Tuning a nanobody against PduM

The starting design is a 126-residue nanobody modelled against the microcompartment protein PduM from Gammaproteobacteria. All structures here, and every rise or fall in binding, come from computation, with no measurement to confirm them.

Target sequence: MNQQTSTQIFVNGECANVQVKDLILGINHLMTQIEKPQLITVIRVILPDPFLLKALFSFDVSLPAIQTLFDAIAIGIKIELVVHRQLLPMLSVDSLVSLPVEITDHKGLPVEPITSSIIDYSDVALLEHCWLLTVDKPLVTYLAREHIQRHKISFITKKGGLANALGKNRWLRRRHTEN

Starting nanobody: QVQLQESGGGLVAAGGSLRLSCAASGNISKIFIMGWYRQAPGKERELVASIINEKVTIYADSVKGRFTISRDNAKNTVYLAMASLKPEDTAVYYCAAAERFRSGGYIWGASAWQYWGQGTQVTVSS

The two are predicted to dock like this:
């Protein structure tokens, strides 16, 4: 789709698809860019950069885009984030569950947070083809692990600090056999 | 299973002050957002102020600078301090709250506010 540079608010049903630049002038201005703003129940932020993600999960409302998102939350609009797969390691389960947002990667796979340090079958039984965002080093029961493997569920994990979040570390090839 | 009880409403002269209280009880550990709505006669219910995850406060433009929302976590009570009151602030004020846990199936959109108080009347006379 070849869009004009000034027209980036794509609406699909009740969902407005926005970029960071659409959020910087406040919620009222954003709504003027939407034909029927009273019908919008979801704002989907497309490919936020690492700075926006860090600011959002730090509750930095001094930034206009973050203030806009919290203004939307306060009036009952659902926030969805489409996050590039390479940025998923910068997320933490504690930060995600502190915000009322949903996350998918750039190919549409949902990111599912699990706060329990023990992941059993009931935590994963209804999941398939998604990312799991967990606490560090959770205990995964045999049945949960089997379900995860069978249903193409992948862990988002940090390994060795920030370098693994930015690099191409192959922590999955270890298969948790070395710790 | 969450109960919200407002108090502190009443009659006050223009320019005056009031402080509303909303005490929450029951299964409150999952409450993510609390706030205040108001409804004047013949008008739709509108957001006045909210406090999100005990960290972020949000205000309607019409009350910004005059109203302050705060929370006392030890008492599970949210307050709305109202100053410089105007006759157009006259309304029934409702406390509201919502849960947030995604793995527990939290609710979003127009029905995101799951719990409501019964309301308290604020009347501002000239």

Numbering is sequential along each chain, not an antibody scheme. Residues belong to the nanobody unless marked as the target's. In CDR2, Ile52, Val56 and Ile58 gather around target Phe70, while Asn53 and Lys55 meet target Phe59. Framework Leu47 rests on target Ala74 and Ile75. Phe32 in CDR1 joins CDR3's Tyr106 and Trp108 against target Pro100. Each trial modifies the reference, the best design so far, and is compared with it.

Trial 1. Problem: In CDR3, Arg100 lies against target Val97 and Ser98, hydrogen-bonding to the Val97 backbone, and Trp113 grazes target Ala74. What does Arg100→Tyr/Trp113→Tyr do? Solution: The modelled interaction gets much stronger, and this becomes the reference. Tyr100 settles on target Pro100, Tyr113 hydrogen-bonds to the backbone of target Ala74, and Ile52 also reaches that alanine. Tyrosine offers both a packing surface and a hydroxyl, which may suit this patch, though neither substitution is isolated.

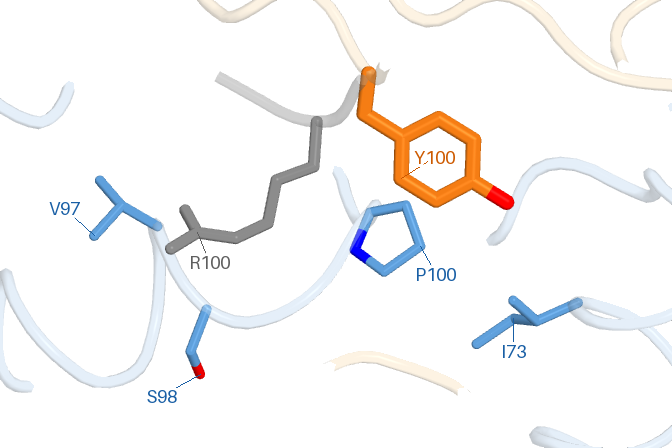
Arg100→Tyr near target Val97, Ser98 and Pro100, with the old side chain gray, the new one orange and target residues blue. Each close-up shows one of several predicted models, with close polar atoms joined by dashes; only those that persist from model to model count as bonds in the text.

Trial 2. Problem: Ile58 contacts target Phe70 and Ala74, and Tyr113 bonds to the latter's backbone. Tyr106 skims target Pro100 and Glu102, while Gly104 has no steady partner. How does Ile58→Trp/Gly104→Asn/Tyr106→Met/Tyr113→Phe fare? Solution: Computed binding goes down sharply. The nanobody shifts, Trp58 trades target Phe70 for Ile75, and the other new residues find no lasting contact. Phenylalanine lacks the hydroxyl for Tyr113's bond, and tryptophan may crowd the target helix.

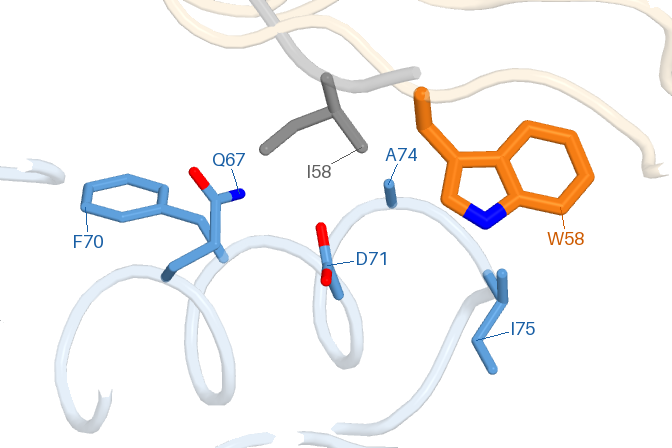
Ile58→Trp beside target Phe70, Ala74 and Ile75.

Trial 3. Problem: Ile33 brushes target Ile73, while Asn53 touches target Phe59 and bonds to the backbone of target Ser98. What follows from Ile33→Asn/Asn53→Ser? Solution: The modelled interaction gets stronger, and both substitutions are carried forward. Ser53 keeps the backbone bond, and Asn33 lightly touches target Ile73 and Ala74. Arg102 and Gly105 gain hydrogen bonds to target Leu96 and Glu112, respectively, so the benefit may be indirect.

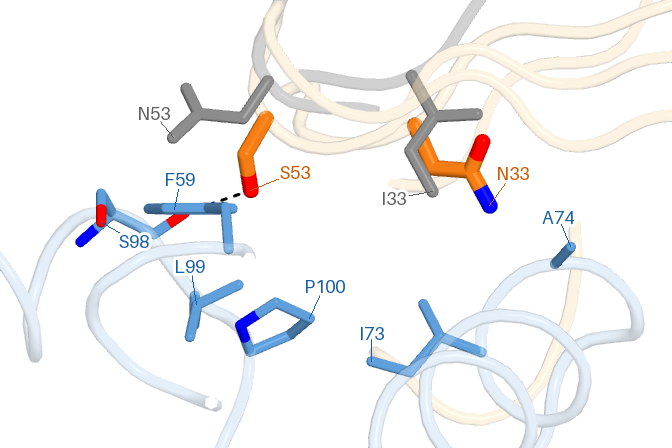
Asn53→Ser and Ile33→Asn with target Phe59, Ile73, Ala74 and Ser98.

Trial 4. Problem: Phe32 rests on target Pro100. Arg102 contacts target Leu96 and Pro113 and bonds to the target backbone at Leu96, Leu99 and Val101. Ala110 grazes target Gly76 and Pro100, and Gln114 has no steady contact. What about Phe32→Pro/Arg102→His/Ala110→Gln/Gln114→Arg? Solution: Computed binding goes up, giving a new reference with a shifted pose. Pro32 and His102 retain their predecessors' packing, and His102 bonds to target Val101 and Glu102. Asn33 now bonds to the backbone of target Ile73, and Tyr100 reaches target Lys78. Gln110 and Arg114 make little or no contact. The more compact residues at 32 and 102 may permit a better seating.

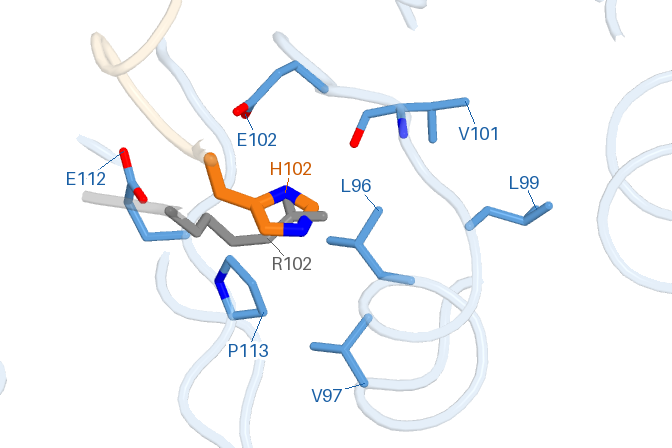
Arg102→His among target Leu96, Val101, Glu102 and Pro113.

Trial 5. Problem: Trp108 now covers target Cys15 and Val42, and the Gly109 backbone bonds to target Glu14. Where does Trp108→Ser/Gly109→Leu lead? Solution: The modelled interaction gets weaker. Ser108 loses touch, Leu109's backbone bonds to target Thr41 instead, and Tyr100 and Tyr106 leave target Lys78. Losing both a broad ring and a flexible glycine probably rearranges CDR3.

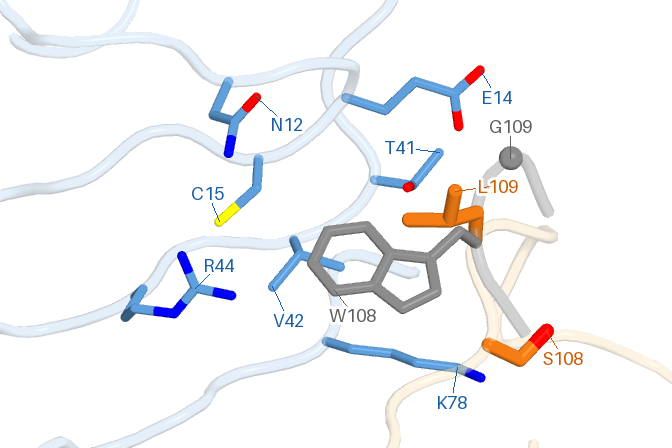
Gly109→Leu and Trp108→Ser near target Glu14, Cys15, Thr41 and Val42.

Trial 6. Problem: Asn33 packs against target Ile73 and bonds to its backbone, while Ser103 skirts target Glu102, Glu112 and Leu127. What is the effect of Asn33→Tyr/Ser103→Arg? Solution: Computed binding goes down a long way. Arg103 forms a salt bridge with target Asp123 and Tyr33 contacts target Ile73 and Pro100, but Asn33's hydrogen bond is gone and Tyr100 leaves target Lys78. An exposed charge pair may repay little of that loss, since water competes for both partners.

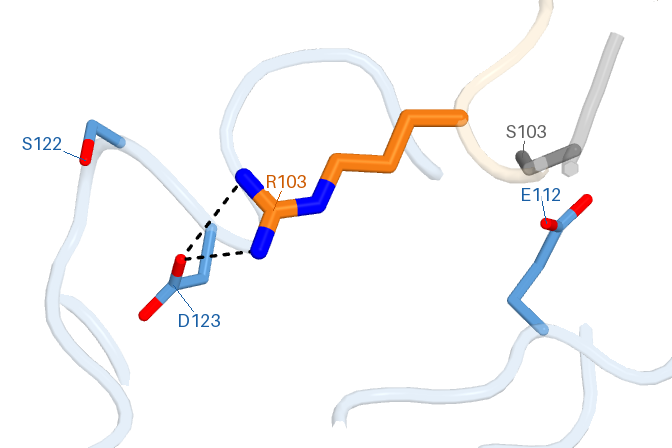
Ser103→Arg near target Glu112 and Asp123, with the old binder laid onto the new pose.

Trial 7. Problem: Val56 meets target Phe59, Val61 and Phe70. His102 packs against target Leu96 and Pro113 and bonds to target Val101 and Glu102. How does Val56→Phe/His102→Lys compare? Solution: The modelled interaction gets far weaker. Phe56 loses target Phe59, and Lys102 merely grazes target Glu112. Phenylalanine may be too bulky here, and lysine lacks the flat, hydrogen-bonding group that histidine and arginine share.

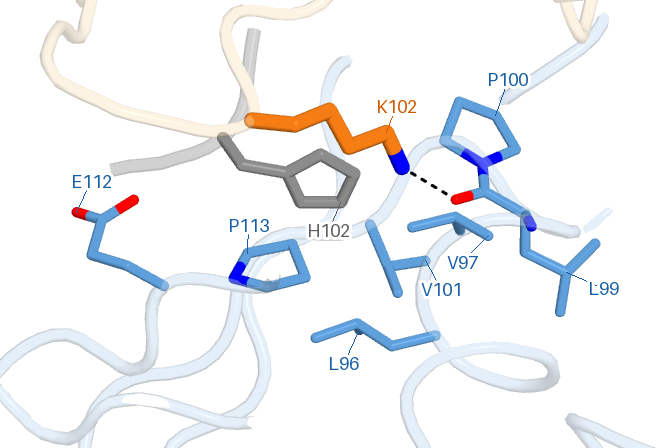
His102→Lys with target Leu96, Val101, Glu112 and Pro113.

Trial 8. Problem: Pro32 sits on target Pro100, and Ser111 lightly touches target Ile75, Gly76 and Lys78. What happens with Pro32→Phe/Ser111→Gly? Solution: Computed binding goes down. The restored Phe32 still meets target Pro100, and Gly111 grazes target Gly76, but the pose shifts, parting Asn33 from target Ile73 and Tyr100 from target Lys78. Proline may help hold CDR1 in shape, although glycine could also loosen CDR3.

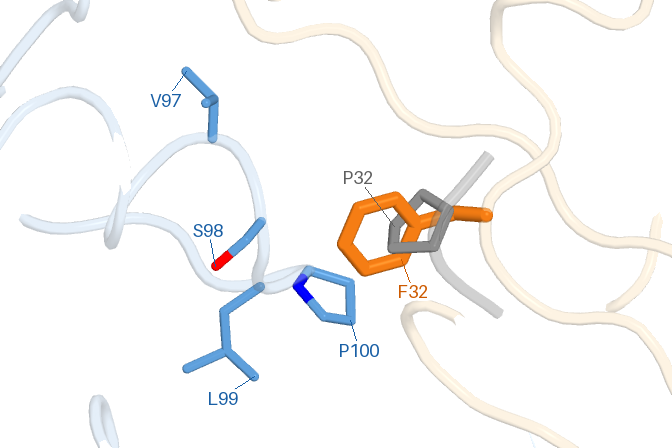
Pro32→Phe beside target Ser98 and Pro100.

Trial 9. Problem: Ser50 contacts target Ala74, and Ser103 sits at the interface's edge. Tyr106 spans target Lys78, Glu80 and Glu102 and bonds to the backbone of target Ile79. Ala112 nestles against target Gly76 and Lys78. What comes of Ser50→Lys/Ser103→Lys/Tyr106→His/Ala112→Leu? Solution: The modelled interaction gets much weaker. No reliable pose emerges, so new contacts cannot be assigned. Crowding at 50 and 112 is one possible cause.

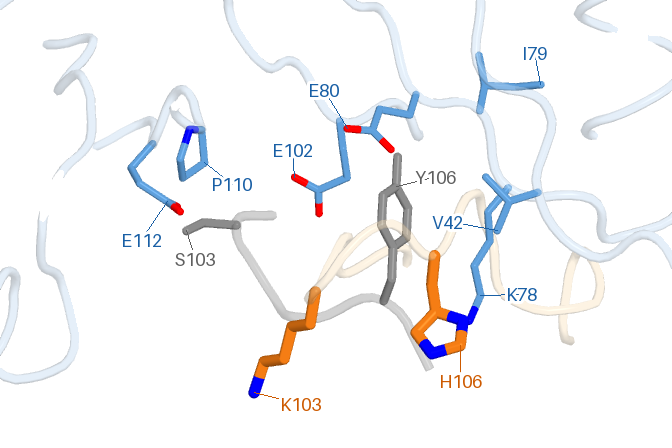
Tyr106→His and Ser103→Lys near target Lys78, Glu80 and Glu102, with the variant laid onto the earlier pose.

Trial 10. Problem: Phe101 brushes target Glu102, Tyr106 lies along the target's Lys78–Glu80 strand, Gly109 bonds to target Glu14, and Ser111 skims target Gly76. What does Phe101→Tyr/Tyr106→Phe/Gly109→Arg/Ser111→Val bring? Solution: Computed binding goes down steeply. The pose moves, leaving Phe106 and Arg109 with glancing contacts and Tyr101 and Val111 with no steady ones. Pro32 and Ile52 also lose target Pro100. Larger side chains at 109 and 111 may distort CDR3.

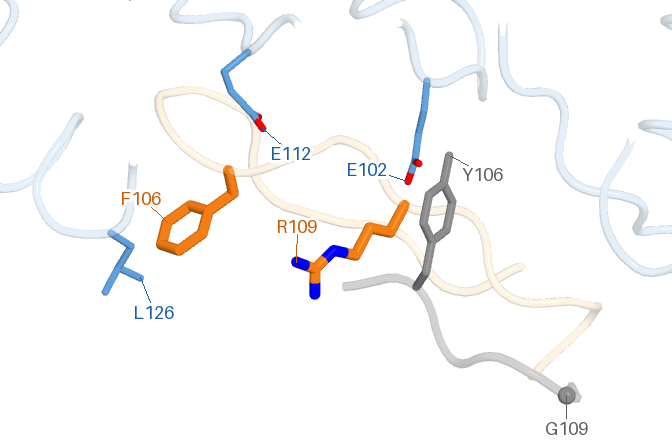
Tyr106→Phe and Gly109→Arg with target Glu102, Glu112 and Leu126, the old binder laid onto the new pose.

Trial 11. Problem: Lys55 leans on target Phe59, His102 contacts target Leu96, Val101, Glu102 and Pro113, and Ser103 and Ser111 touch the target only lightly. How does Lys55→Asn/His102→Met/Ser103→Lys/Ser111→Leu perform? Solution: The modelled interaction gets far weaker, with no trustworthy pose to explain why. Methionine cannot reproduce histidine's side-chain hydrogen bonding, but any of these substitutions could contribute.

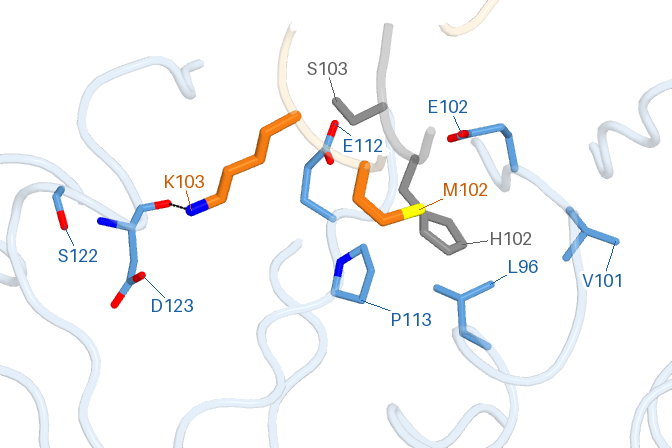
His102→Met and Ser103→Lys near target Leu96, Glu102, Glu112 and Pro113.

Trial 12. Problem: Tyr100 contacts target Lys78 and Pro100, and Tyr106 covers target Lys78, Glu80 and Glu102. What results from Tyr100→Val/Tyr106→Asn? Solution: Computed binding goes down. Neither replacement holds a contact, although Phe101 moves onto target Lys78. The shorter side chains probably leave too much of this surface uncovered.

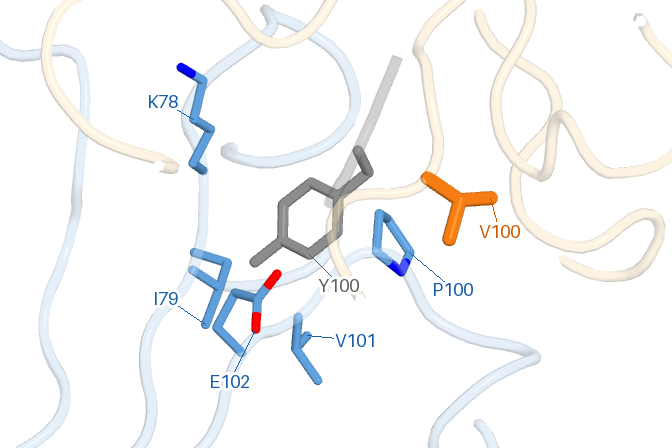
Tyr100→Val near target Lys78 and Pro100.

Trial 13. Problem: Tyr100 and Tyr106 share target Lys78, Phe101 grazes target Glu102, and Trp108 rests on target Cys15 and Val42. What about Tyr100→Asn/Phe101→Tyr/Tyr106→Arg/Trp108→Tyr? Solution: The modelled interaction stays about as strong, and the reference is kept. Asn100 disengages and Tyr108 makes only light contact. However, Tyr101 spreads over target Lys78, Pro100, Val101 and Glu102, and Arg106 forms a salt bridge with that glutamate. These gains plausibly offset the losses.

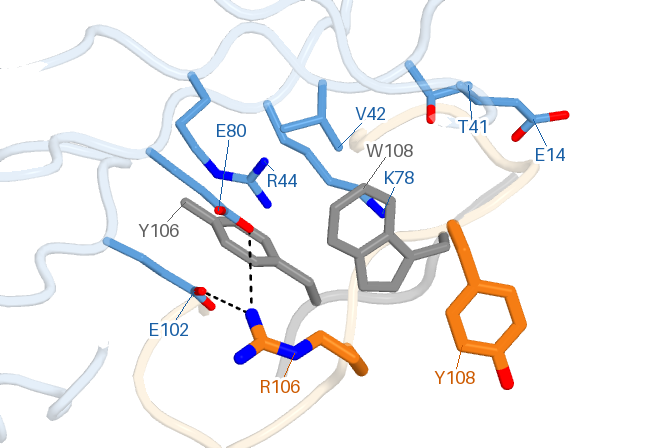
Tyr106→Arg and Trp108→Tyr with target Glu14, Lys78 and Glu102.

Trial 14. Problem: Tyr100 lies against target Lys78 and Pro100, while Gly104 brushes target Glu112. What does Tyr100→Pro/Gly104→Thr do? Solution: Computed binding is essentially unchanged, so the reference stands. Neither new residue engages steadily, but Phe101 reaches target Val97 and Ser98, and framework Tyr37 bonds to the backbone of target Ile75. Other residues can apparently compensate for Tyr100.

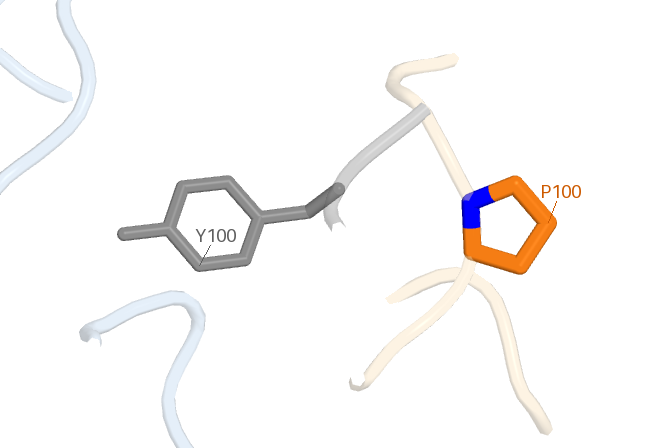
Tyr100→Pro, with the old binder laid onto the new pose and no target residue close enough to draw.

Trial 15. Problem: Ile58 contacts target Phe70 and Ala74. Ala112 fits against target Gly76 and Lys78, bonding backbone to backbone with the glycine. How does Ile58→Phe/Ala112→Thr turn out? Solution: The modelled interaction gets weaker. Thr112 keeps those contacts and adds a bond to target Gly76, but Phe58 exchanges target Phe70 for Asp71, and Ile107 loses its backbone bond to target Lys78. As with Trp58, a ring may fit this site less well than isoleucine.

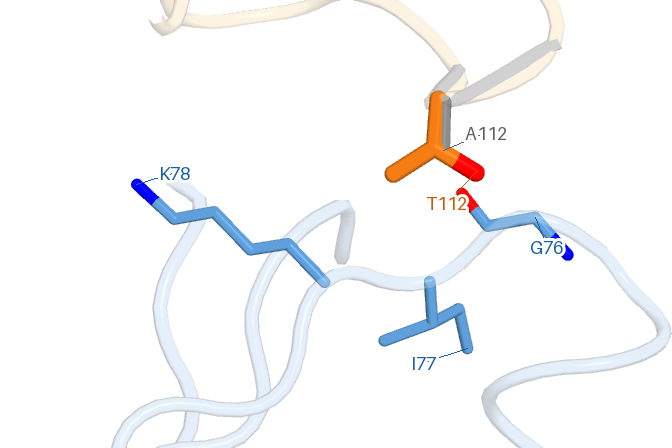
Ala112→Thr against target Gly76 and Lys78.

Trial 16. Problem: Phe101 skims target Glu102, and Ser111 skims target Ile75, Gly76 and Lys78. What follows from Phe101→Leu/Ser111→Leu? Solution: Computed binding goes down heavily. Neither leucine holds a contact, and Tyr100, Tyr106 and Ala112 all lose their packing on target Lys78. The replaced residues touched little, so they may matter through the shape of CDR3.

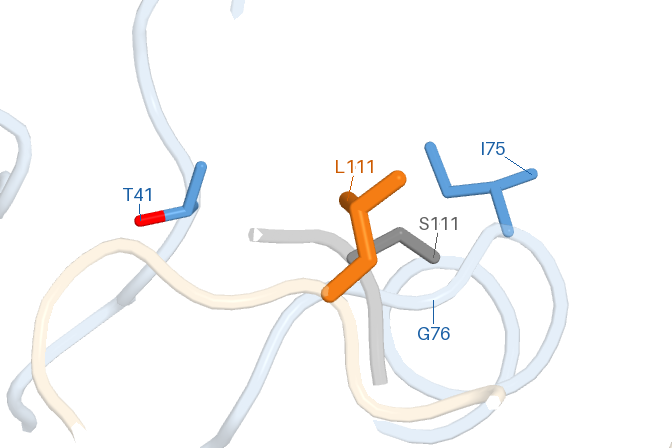
Ser111→Leu near target Thr41, Ile75 and Gly76.

The best design is the reference from trial 4, which carries the substitutions of trials 1, 3 and 4. Its interface is confidently modelled, and its predicted binding is far stronger than the starting design's.

Final nanobody: QVQLQESGGGLVAAGGSLRLSCAASGNISKIPNMGWYRQAPGKERELVASIISEKVTIYADSVKGRFTISRDNAKNTVYLAMASLKPEDTAVYYCAAAEYFHSGGYIWGQSAYRYWGQGTQVTVSS

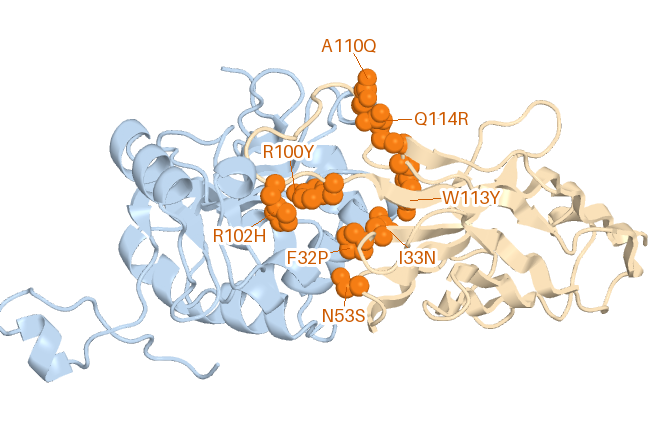
The final complex, with the target pale blue, the binder pale orange and side chains that differ from the start as orange spheres.

What does PduM want from a binder? Substitutions always came in groups, so individual preferences are inferences. The predictions favor aliphatic side chains at 52, 56 and 58 around target Phe70, and compact Pro32 on target Pro100. They favor polar groups that reach the target's backbone: Asn33 to Ile73, Ser53 to Ser98, His102 to Val101 and Tyr113 to Ala74. Around target Lys78 and Glu102, they favor broad aromatic cover, as from Tyr106, with Trp108 nearby on target Cys15 and Val42. This region allows alternatives, since Tyr100 can be replaced and Arg106 is tolerated in a design that also carries Tyr101.

The predictions argue against rings at 56 or 58, lysine or methionine at 102, long basic side chains at 103, and replacing Gly109, Ser111 or Ala112. They favor preserving the shape of CDR3 over adding any single contact.